# Replacements in a nanobody against a DUF5655 domain-containing protein

The target was a DUF5655 domain-containing protein from Actinomycetota.

Target sequence: MSVEDYLATAPEHERPVAAALIAHAAGLEEAVVEPVSVGLILKRRSTFVMARTMTRWVSLGISLPRVVADPAPDRKVQQYSSTYHHVWNVRTVDDLLPLLGLVDEAYEADA

Starting nanobody, numbered sequentially along the chain: QVQLVETGGGLVQAGGSLRLSCATSGFTLSRNVNGWYRQAPGKERELVASIFRAGVTIYADSVKGRFTISRDNAKNTISLEMNSLKPDDTAVYYCNILLLGGGSEHNWGQGTQVTVSS

Predicted structure:
Amino acid sequence: MSVEDYLATAPEHERPVAAALIAHAAGLEEAVVEPVSVGLILKRRSTFVMARTMTRWVSLGISLPRVVADPAPDRKVQQYSSTYHHVWNVRTVDDLLPLLGLVDEAYEADA
Amino acid sequence: QVQLVETGGGLVQAGGSLRLSCATSGFTLSRNVNGWYRQAPGKERELVASIFRAGVTIYADSVKGRFTISRDNAKNTISLEMNSLKPDDTAVYYCNILLLGGGSEHNWGQGTQVTVSS
Repeated sequence: MSVEDYLATAPEHERPVAAALIAHAAGLEEAVVEPVSVGLILKRRSTFVMARTMTRWVSLGISLPRVVADPAPDRKVQQYSSTYHHVWNVRTVDDLLPLLGLVDEAYEADA
Repeated sequence: QVQLVETGGGLVQAGGSLRLSCATSGFTLSRNVNGWYRQAPGKERELVASIFRAGVTIYADSVKGRFTISRDNAKNTISLEMNSLKPDDTAVYYCNILLLGGGSEHNWGQGTQVTVSS
């Protein structure tokens, strides 16, 4: 499934958020956007962002080299080796925009 | 020193057009997310349109097909072309640059009033 096909078939509540995430990822030269069964992932060396489709929001997972408290994650931060998996519940593009700097940080850390 | 200054607002009849412009200084537009927001009386500020680093644009559903965001990196301007205006588009329109370094930081202009009469 292509990214274009994914957007065309995405639920209405997710489509604007997914489109914005894809738009942002287009500026990350080594990032690959990949549709998966549960949503979208962004990969460089590994998966650094996972956007999971939920009933009425997108569960945005970002793998960072540190624990982030602001904005406060919506799930307990889980450590996996040297990375920390954070989850935010994103309902709108405006919910996503403050997180894009963290997406960049995750991308840079996954060099 | 950084600045964002909106111009081009005003009073226009329904069905009319306006072009908003945002003069910026102290920013590199192509390295950040640029946008237009609006706030009507008694309502929360809402995203209208964004243009991302790679030039990809997104729009609120309420304005798709009627509004066009663009930027001119050489002139440091962000524009919003507004066509087929409706009374519901009446709001203060704000230019925004989202700085992405380190964490995300919104930078706002002062706003320009758009009033659409029936």

All structures and changes in binding described here were computed, and none was checked by measurement.

## Variant 1: V33I, L98F and H106R

The binder's Val33, in CDR1, only grazed target Leu100, while Leu98 and His106 in CDR3 both rested against target Leu97. With V33I, L98F and H106R together, the modelled interface improved, and this variant became the baseline.

Ile33 reached target Leu97, Phe98 covered Leu97 and Pro98, and Arg106 formed a salt bridge with target Asp94. Framework Tyr37 also packed against Asp94, although binder Ser104 lost its hydrogen bonds to the target backbone. Fuller nonpolar packing and the charge pair probably outweighed that loss, but no single replacement could be credited.

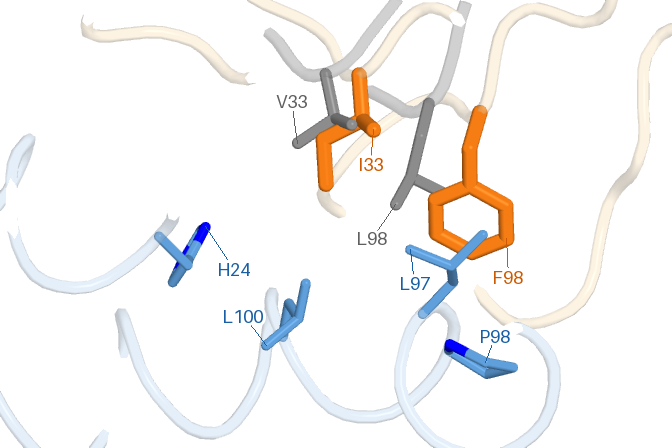
L98F and V33I near target His24, Leu97, Pro98 and Leu100, with old side chains gray, new ones orange and target residues blue. The close-ups each come from a single predicted structure, whose polar contacts are dashed; the text counts only contacts that most of the models share.

## Variant 2: R53S

Arg53 in CDR2 made a hydrogen bond to target His24 and a salt bridge with target Asp104. R53S was predicted to be severely damaging, so the baseline stood.

Ser53 had no lasting contact, and small gains at binder Ile33 and Arg106 did not compensate. Serine was presumably too short to reach these partners, and it had no charge to pair with the aspartate.

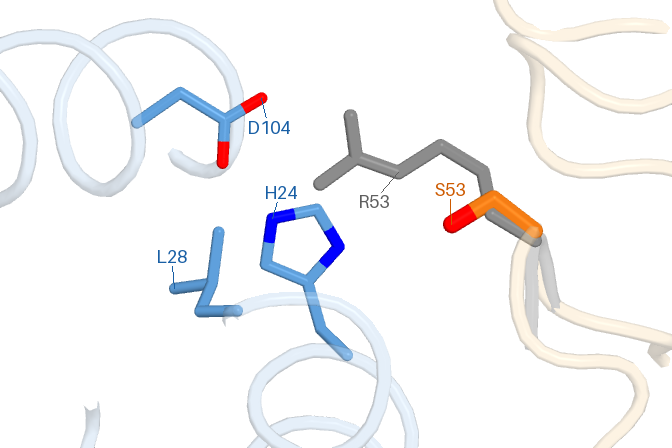
R53S with target His24, Leu28 and Asp104.

## Variant 3: I33Q

I33Q put an amide in place of the CDR1 isoleucine that lay against target Leu97. Predicted binding was much weaker, and Ile33 stayed.

Gln33 hydrogen-bonded to target His24 and packed on target Leu100, but binder Arg53 and binder Leu100 both lost their hold on His24. The new polar group may have disrupted a better arrangement around the histidine.

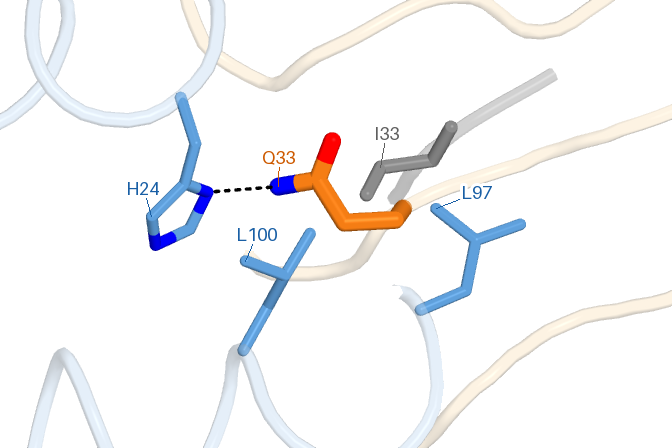
I33Q beside target His24, Leu97 and Leu100.

## Variant 4: R106K

Arg106 in CDR3 was paired with target Asp94, and R106K kept the positive charge. The replacement was expected to reduce affinity and was dropped.

Lys106 still formed the salt bridge, and binder Ile58 gained contact with target Ala23, so the contacts did not explain the decline. Arginine's broad guanidinium group may hold a carboxylate better than lysine's single amine.

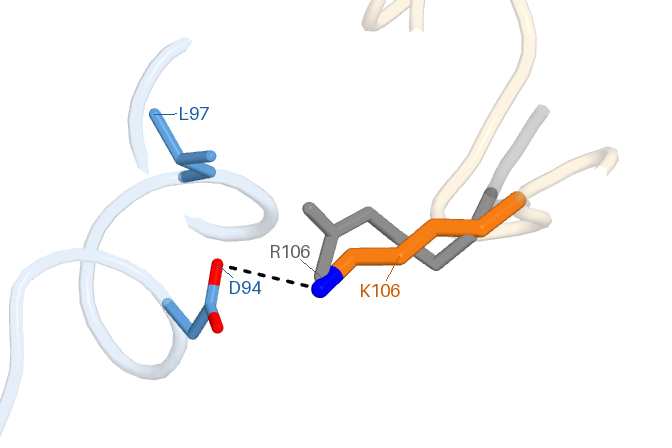
R106K with target Asp94 and Leu97.

## Variant 5: G103R

Gly103 in CDR3 had no steady contact with the target. G103R was computed to be favorable and joined the baseline.

Arg103 had no steady partner either. Elsewhere, binder Phe52 gained packing on target Leu97 while Ile33 lost it. The benefit may have come from a less flexible loop or from long-range attraction to acidic target residues, but the contacts established neither.

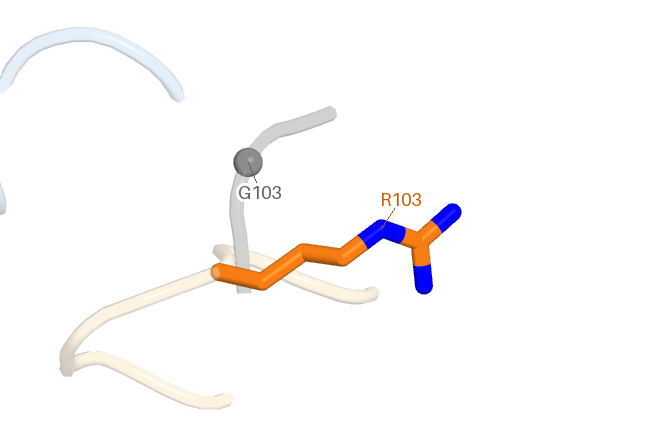
G103R, with no target residue close enough to be drawn.

## Variant 6: L100D

The binder's Leu100, in CDR3, packed against His24 and Leu100 of the target. With L100D, the modelled interface deteriorated sharply, and the leucine was retained.

Asp100 made no stable contact, and binder Ile58 came away from target Val93. A short, charged side chain probably could not replace the nonpolar packing, since removing water from a carboxylate is costly.

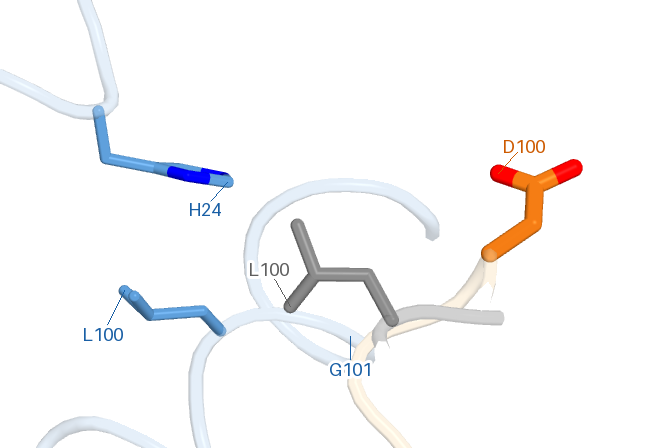
L100D near target His24, Leu100 and Gly101.

## Variant 7: L100S

L100S placed a small, neutral residue at the same CDR3 position, where leucine touched target His24 and Leu100. This too was predicted to be highly damaging, leaving the baseline unchanged.

Ser100 did not engage the target, and binder Ile58 again lost target Val93, although Ile33 picked up target Leu100. Because serine is uncharged, missing hydrophobic bulk was a likelier common cause than aspartate's charge alone.

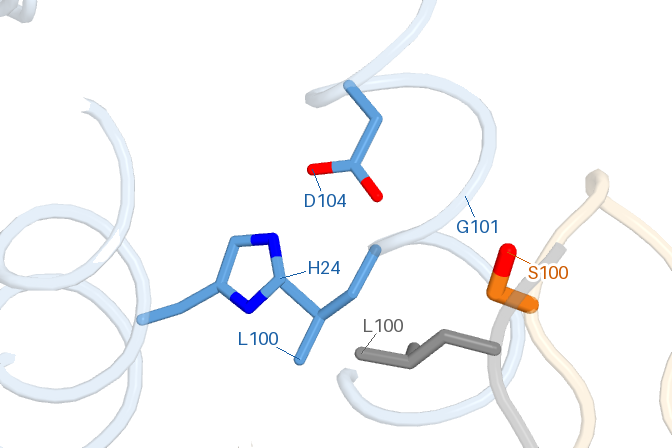
L100S near target His24, Leu100, Gly101 and Asp104.

## Variant 8: I33T

In the current baseline, Ile33 of CDR1 only brushed target Leu97 and Leu100. I33T was expected to reduce affinity greatly and was not kept.

Thr33 lay in marginal contact with those leucines and target His24. Binder Arg53 lost its hydrogen bond to His24, as it had with Gln33, and Ile58 lost target Val93. Both polar replacements suggested that a nonpolar residue here supported its neighbors even when it touched little itself.

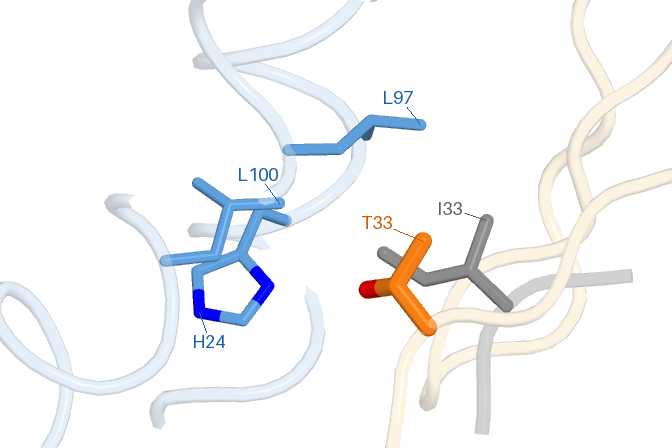
I33T with target His24, Leu97 and Leu100.

## Variant 9: L100Y

L100Y exchanged the binder leucine lying on target His24 and Leu100 for a larger aromatic residue. Predicted binding was far weaker, so the baseline remained.

Tyr100 kept that packing and added a hydrogen bond to His24, but binder Phe52 lost target Leu97. The rigid ring may have pushed the neighboring surfaces out of fit. Taken with aspartate and serine, this pointed to a site suited to leucine's size and nonpolar character.

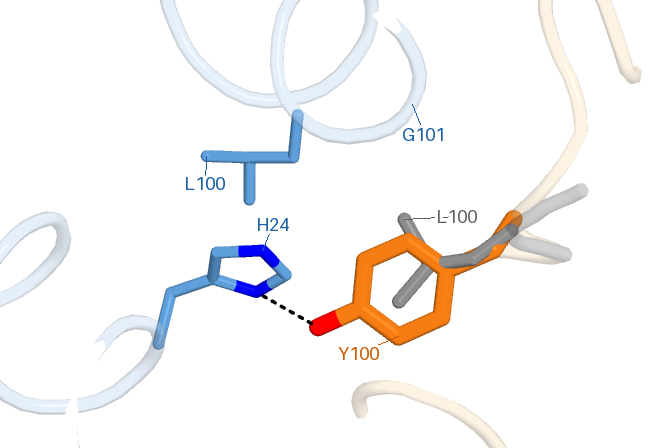
L100Y against target His24, Leu100 and Gly101.

## Variant 10: R53K, F98L and R106K

In CDR2, Arg53 engaged target His24 and Asp104. In CDR3, Phe98 covered target Leu97 and Pro98, and Arg106 held both the side chain and backbone of target Asp94. The combination of R53K, F98L and R106K was computed to be strongly unfavorable and was discarded.

Lys53 kept only the salt bridge, Leu98 touched only Leu97, and Lys106 had no steady partner. Binder Tyr37, Phe52 and Ile58 lost packing as well. The damage could not be apportioned, although R106K alone had already been predicted to weaken binding.

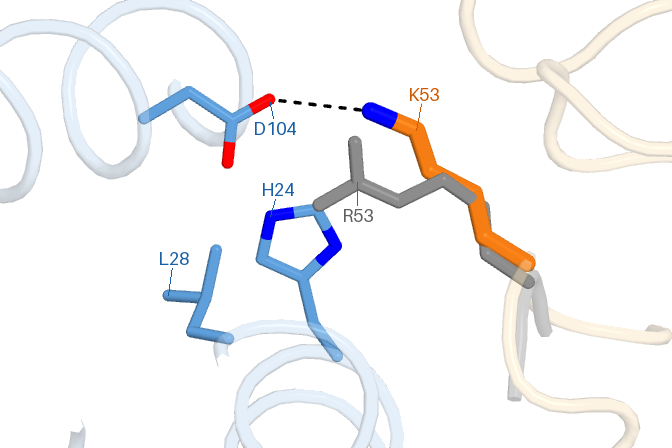
R53K with target His24, Leu28 and Asp104.

## Variant 11: L99V

Leu99 sat between two contacting CDR3 residues but had no steady contact with the target itself. L99V was predicted to be advantageous and entered the baseline.

Val99 also stayed clear of the target, and no contact changed to explain the gain. Beta-branched valine favors an extended backbone, which might have helped position binder Phe98 and Leu100.

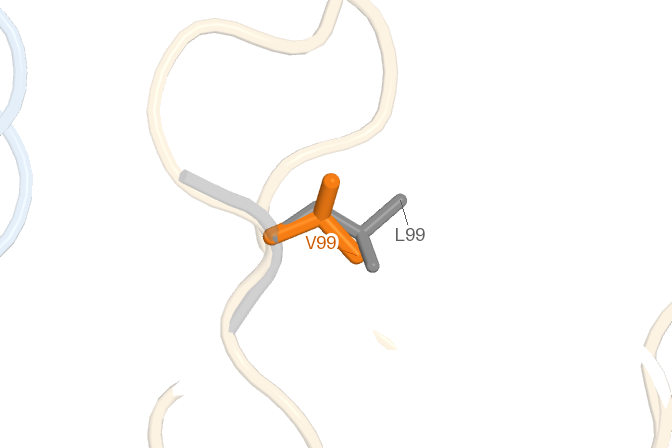
L99V, with no target residue near enough to appear.

## Variant 12: V99P

V99P replaced the new CDR3 valine, which was not touching the target. The modelled interface deteriorated, and Val99 was kept.

Pro99 made no contact either, but binder Phe52 lost target Leu97 and Arg106 lost its hydrogen bond to the backbone of target Asp94. Proline restricts the backbone and lacks an amide hydrogen, so it may have distorted a conformation that valine supported.

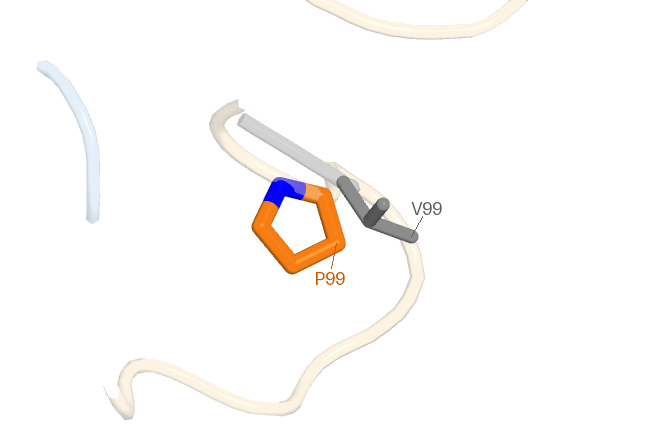
V99P, with no target residue within drawing range.

## Variant 13: F52M

Phe52 in CDR2 lay across a helical patch formed by target Ala20, Ala23, His24 and Leu97. F52M was expected to reduce affinity drastically, and the baseline was left alone.

The variant could not be placed reliably on the target, so its contacts were unknown. A flat, rigid ring plausibly anchored this patch in a way that flexible methionine could not, despite being hydrophobic too.

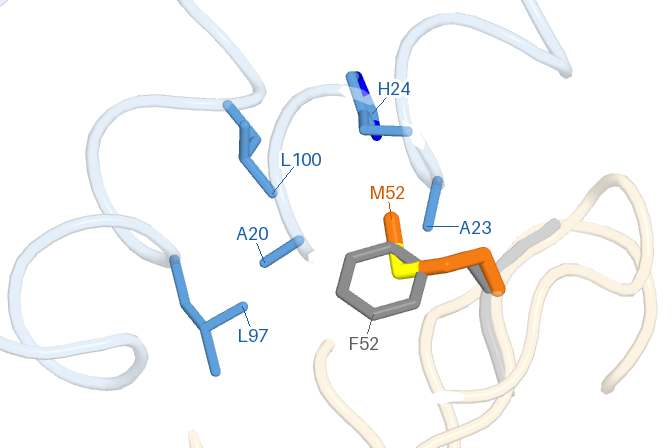
F52M, laid onto the earlier design's pose, with target Ala20, Ala23, His24, Leu97 and Leu100.

## Variant 14: I58D

Ile58 in CDR2 packed against target Ala19, Ala20 and Val93. With I58D, predicted binding became much weaker, and the isoleucine stayed.

Asp58 only skimmed target Pro16 and Ala19. Binder Phe52 also lost target Leu97, and Arg106 lost its backbone hydrogen bond to target Asp94. The alanines and valine offered a carboxylate no polar partner, which probably loosened the wider interface.

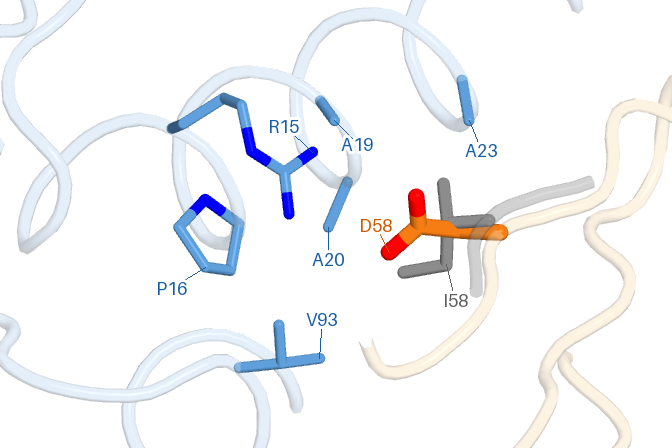
I58D near target Arg15, Pro16, Ala19, Ala20, Ala23 and Val93.

## Variant 15: I58T, F98W and L100Y

Binder Ile58 touched target Ala19, Ala20 and Val93, Phe98 touched target Leu97 and Pro98, and binder Leu100 touched target Leu100. Together, I58T, F98W and L100Y were predicted to be very damaging, and none was adopted.

Thr58 retained only Ala19, while Trp98 kept phenylalanine's partners. Tyr100 packed on target Leu100 and Gly101 and hydrogen-bonded to the Leu97 backbone, but binder Arg106 lost its bond to the Asp94 backbone. Given its earlier result, L100Y was a likely contributor, and reduced packing at position 58 may have added to the loss. Tryptophan's own effect remained unresolved.

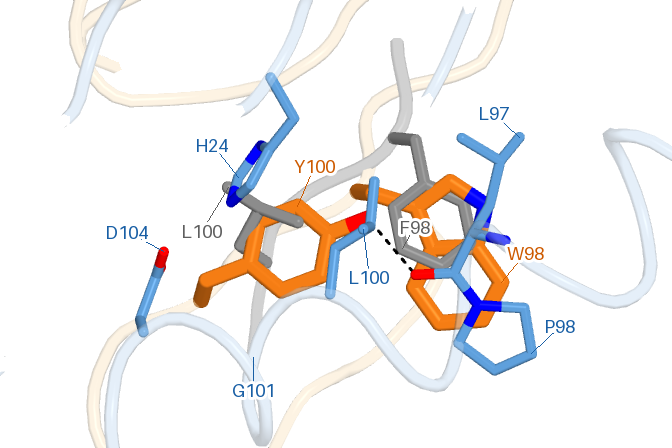
L100Y and F98W with target His24, Leu97, Pro98, Leu100, Gly101 and Asp104.

## Variant 16: F98I

Phe98 in CDR3 spanned target Leu97 and Pro98. F98I was computed to be unfavorable, so phenylalanine remained in the baseline.

Ile98 reached only Leu97. Binder Ile33 and Leu100 gained packing, Arg103 formed a salt bridge with target Asp70, and framework Asp61 no longer sat near the like charge of target Glu12. These apparent gains did not rescue the variant, suggesting that the ring's coverage of Pro98 mattered more.

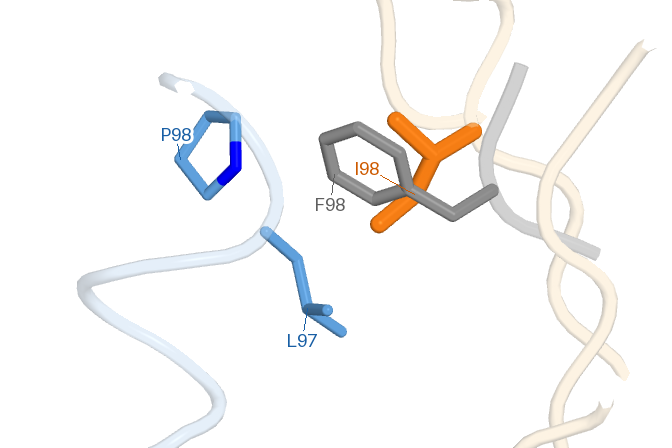
F98I beside target Leu97 and Pro98.

## Variant 17: E105K

Glu105 in CDR3 made only glancing contact with target Pro98. The charge reversal E105K was predicted to be tolerated, with essentially no change in binding, and the baseline kept Glu105.

Lys105 had no steady contact with the target. The position probably faced mostly solvent, where either charge could be accommodated.

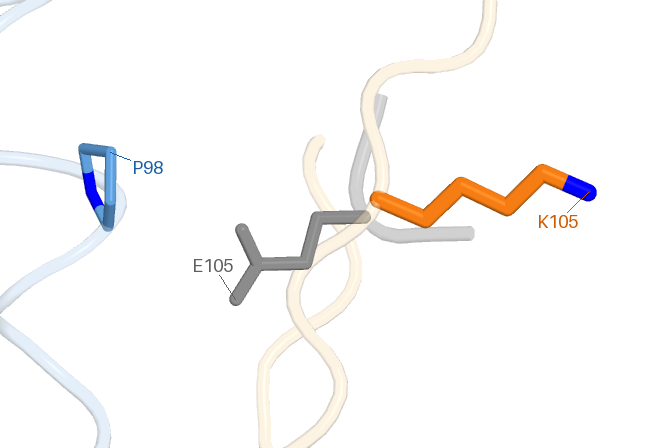
E105K near target Pro98.

## The final design and what this target wants

The best design was variant 11, which carried V33I, L98F, L99V, G103R and H106R. Its interface was modelled with confidence, and its predicted binding was far stronger than that of the starting nanobody.

Final sequence: QVQLVETGGGLVQAGGSLRLSCATSGFTLSRNINGWYRQAPGKERELVASIFRAGVTIYADSVKGRFTISRDNAKNTISLEMNSLKPDDTAVYYCNIFVLGGRSERNWGQGTQVTVSS

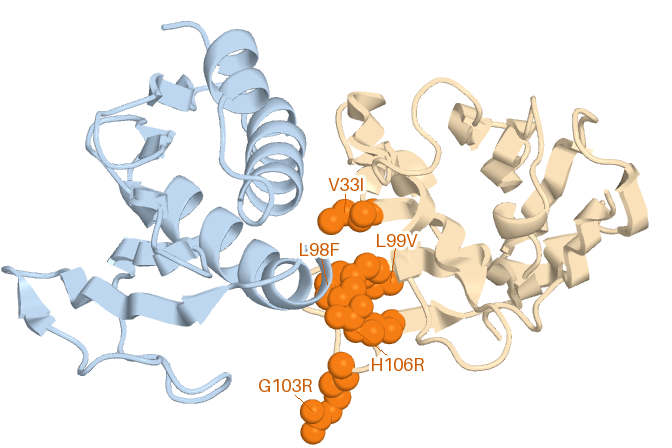
The final complex, with the target pale blue, the binder pale orange and side chains that differ from the start as orange spheres.

The predictions favored well-fitted nonpolar side chains over the target's helices. The binder's Phe52 covered target Ala20, Ala23, His24 and Leu97, and Phe98 covered Leu97 and Pro98, with aromatic rings preferred at both. Aliphatic residues suited binder position 58 (isoleucine, against target Ala19, Ala20 and Val93), position 100 (leucine, against target Leu100) and the supporting position 33 (isoleucine).

For the target's acidic residues, the predictions favored arginine, with binder Arg53 engaging Asp104 and His24, and Arg106 engaging Asp94. Binder Val99 and Arg103 helped without steady contacts, while position 105 accepted either charge. Binder Tyr37, Leu47, Ala54 and Val56 also touched the target but were never varied.

The predictions argued against polar or charged residues at binder positions 33, 58 and 100, and against methionine at 52, serine at 53, isoleucine at 98, proline at 99 and lysine at 106. A new hydrogen bond, as with Gln33 or Tyr100, did not make up for disturbing the surrounding fit.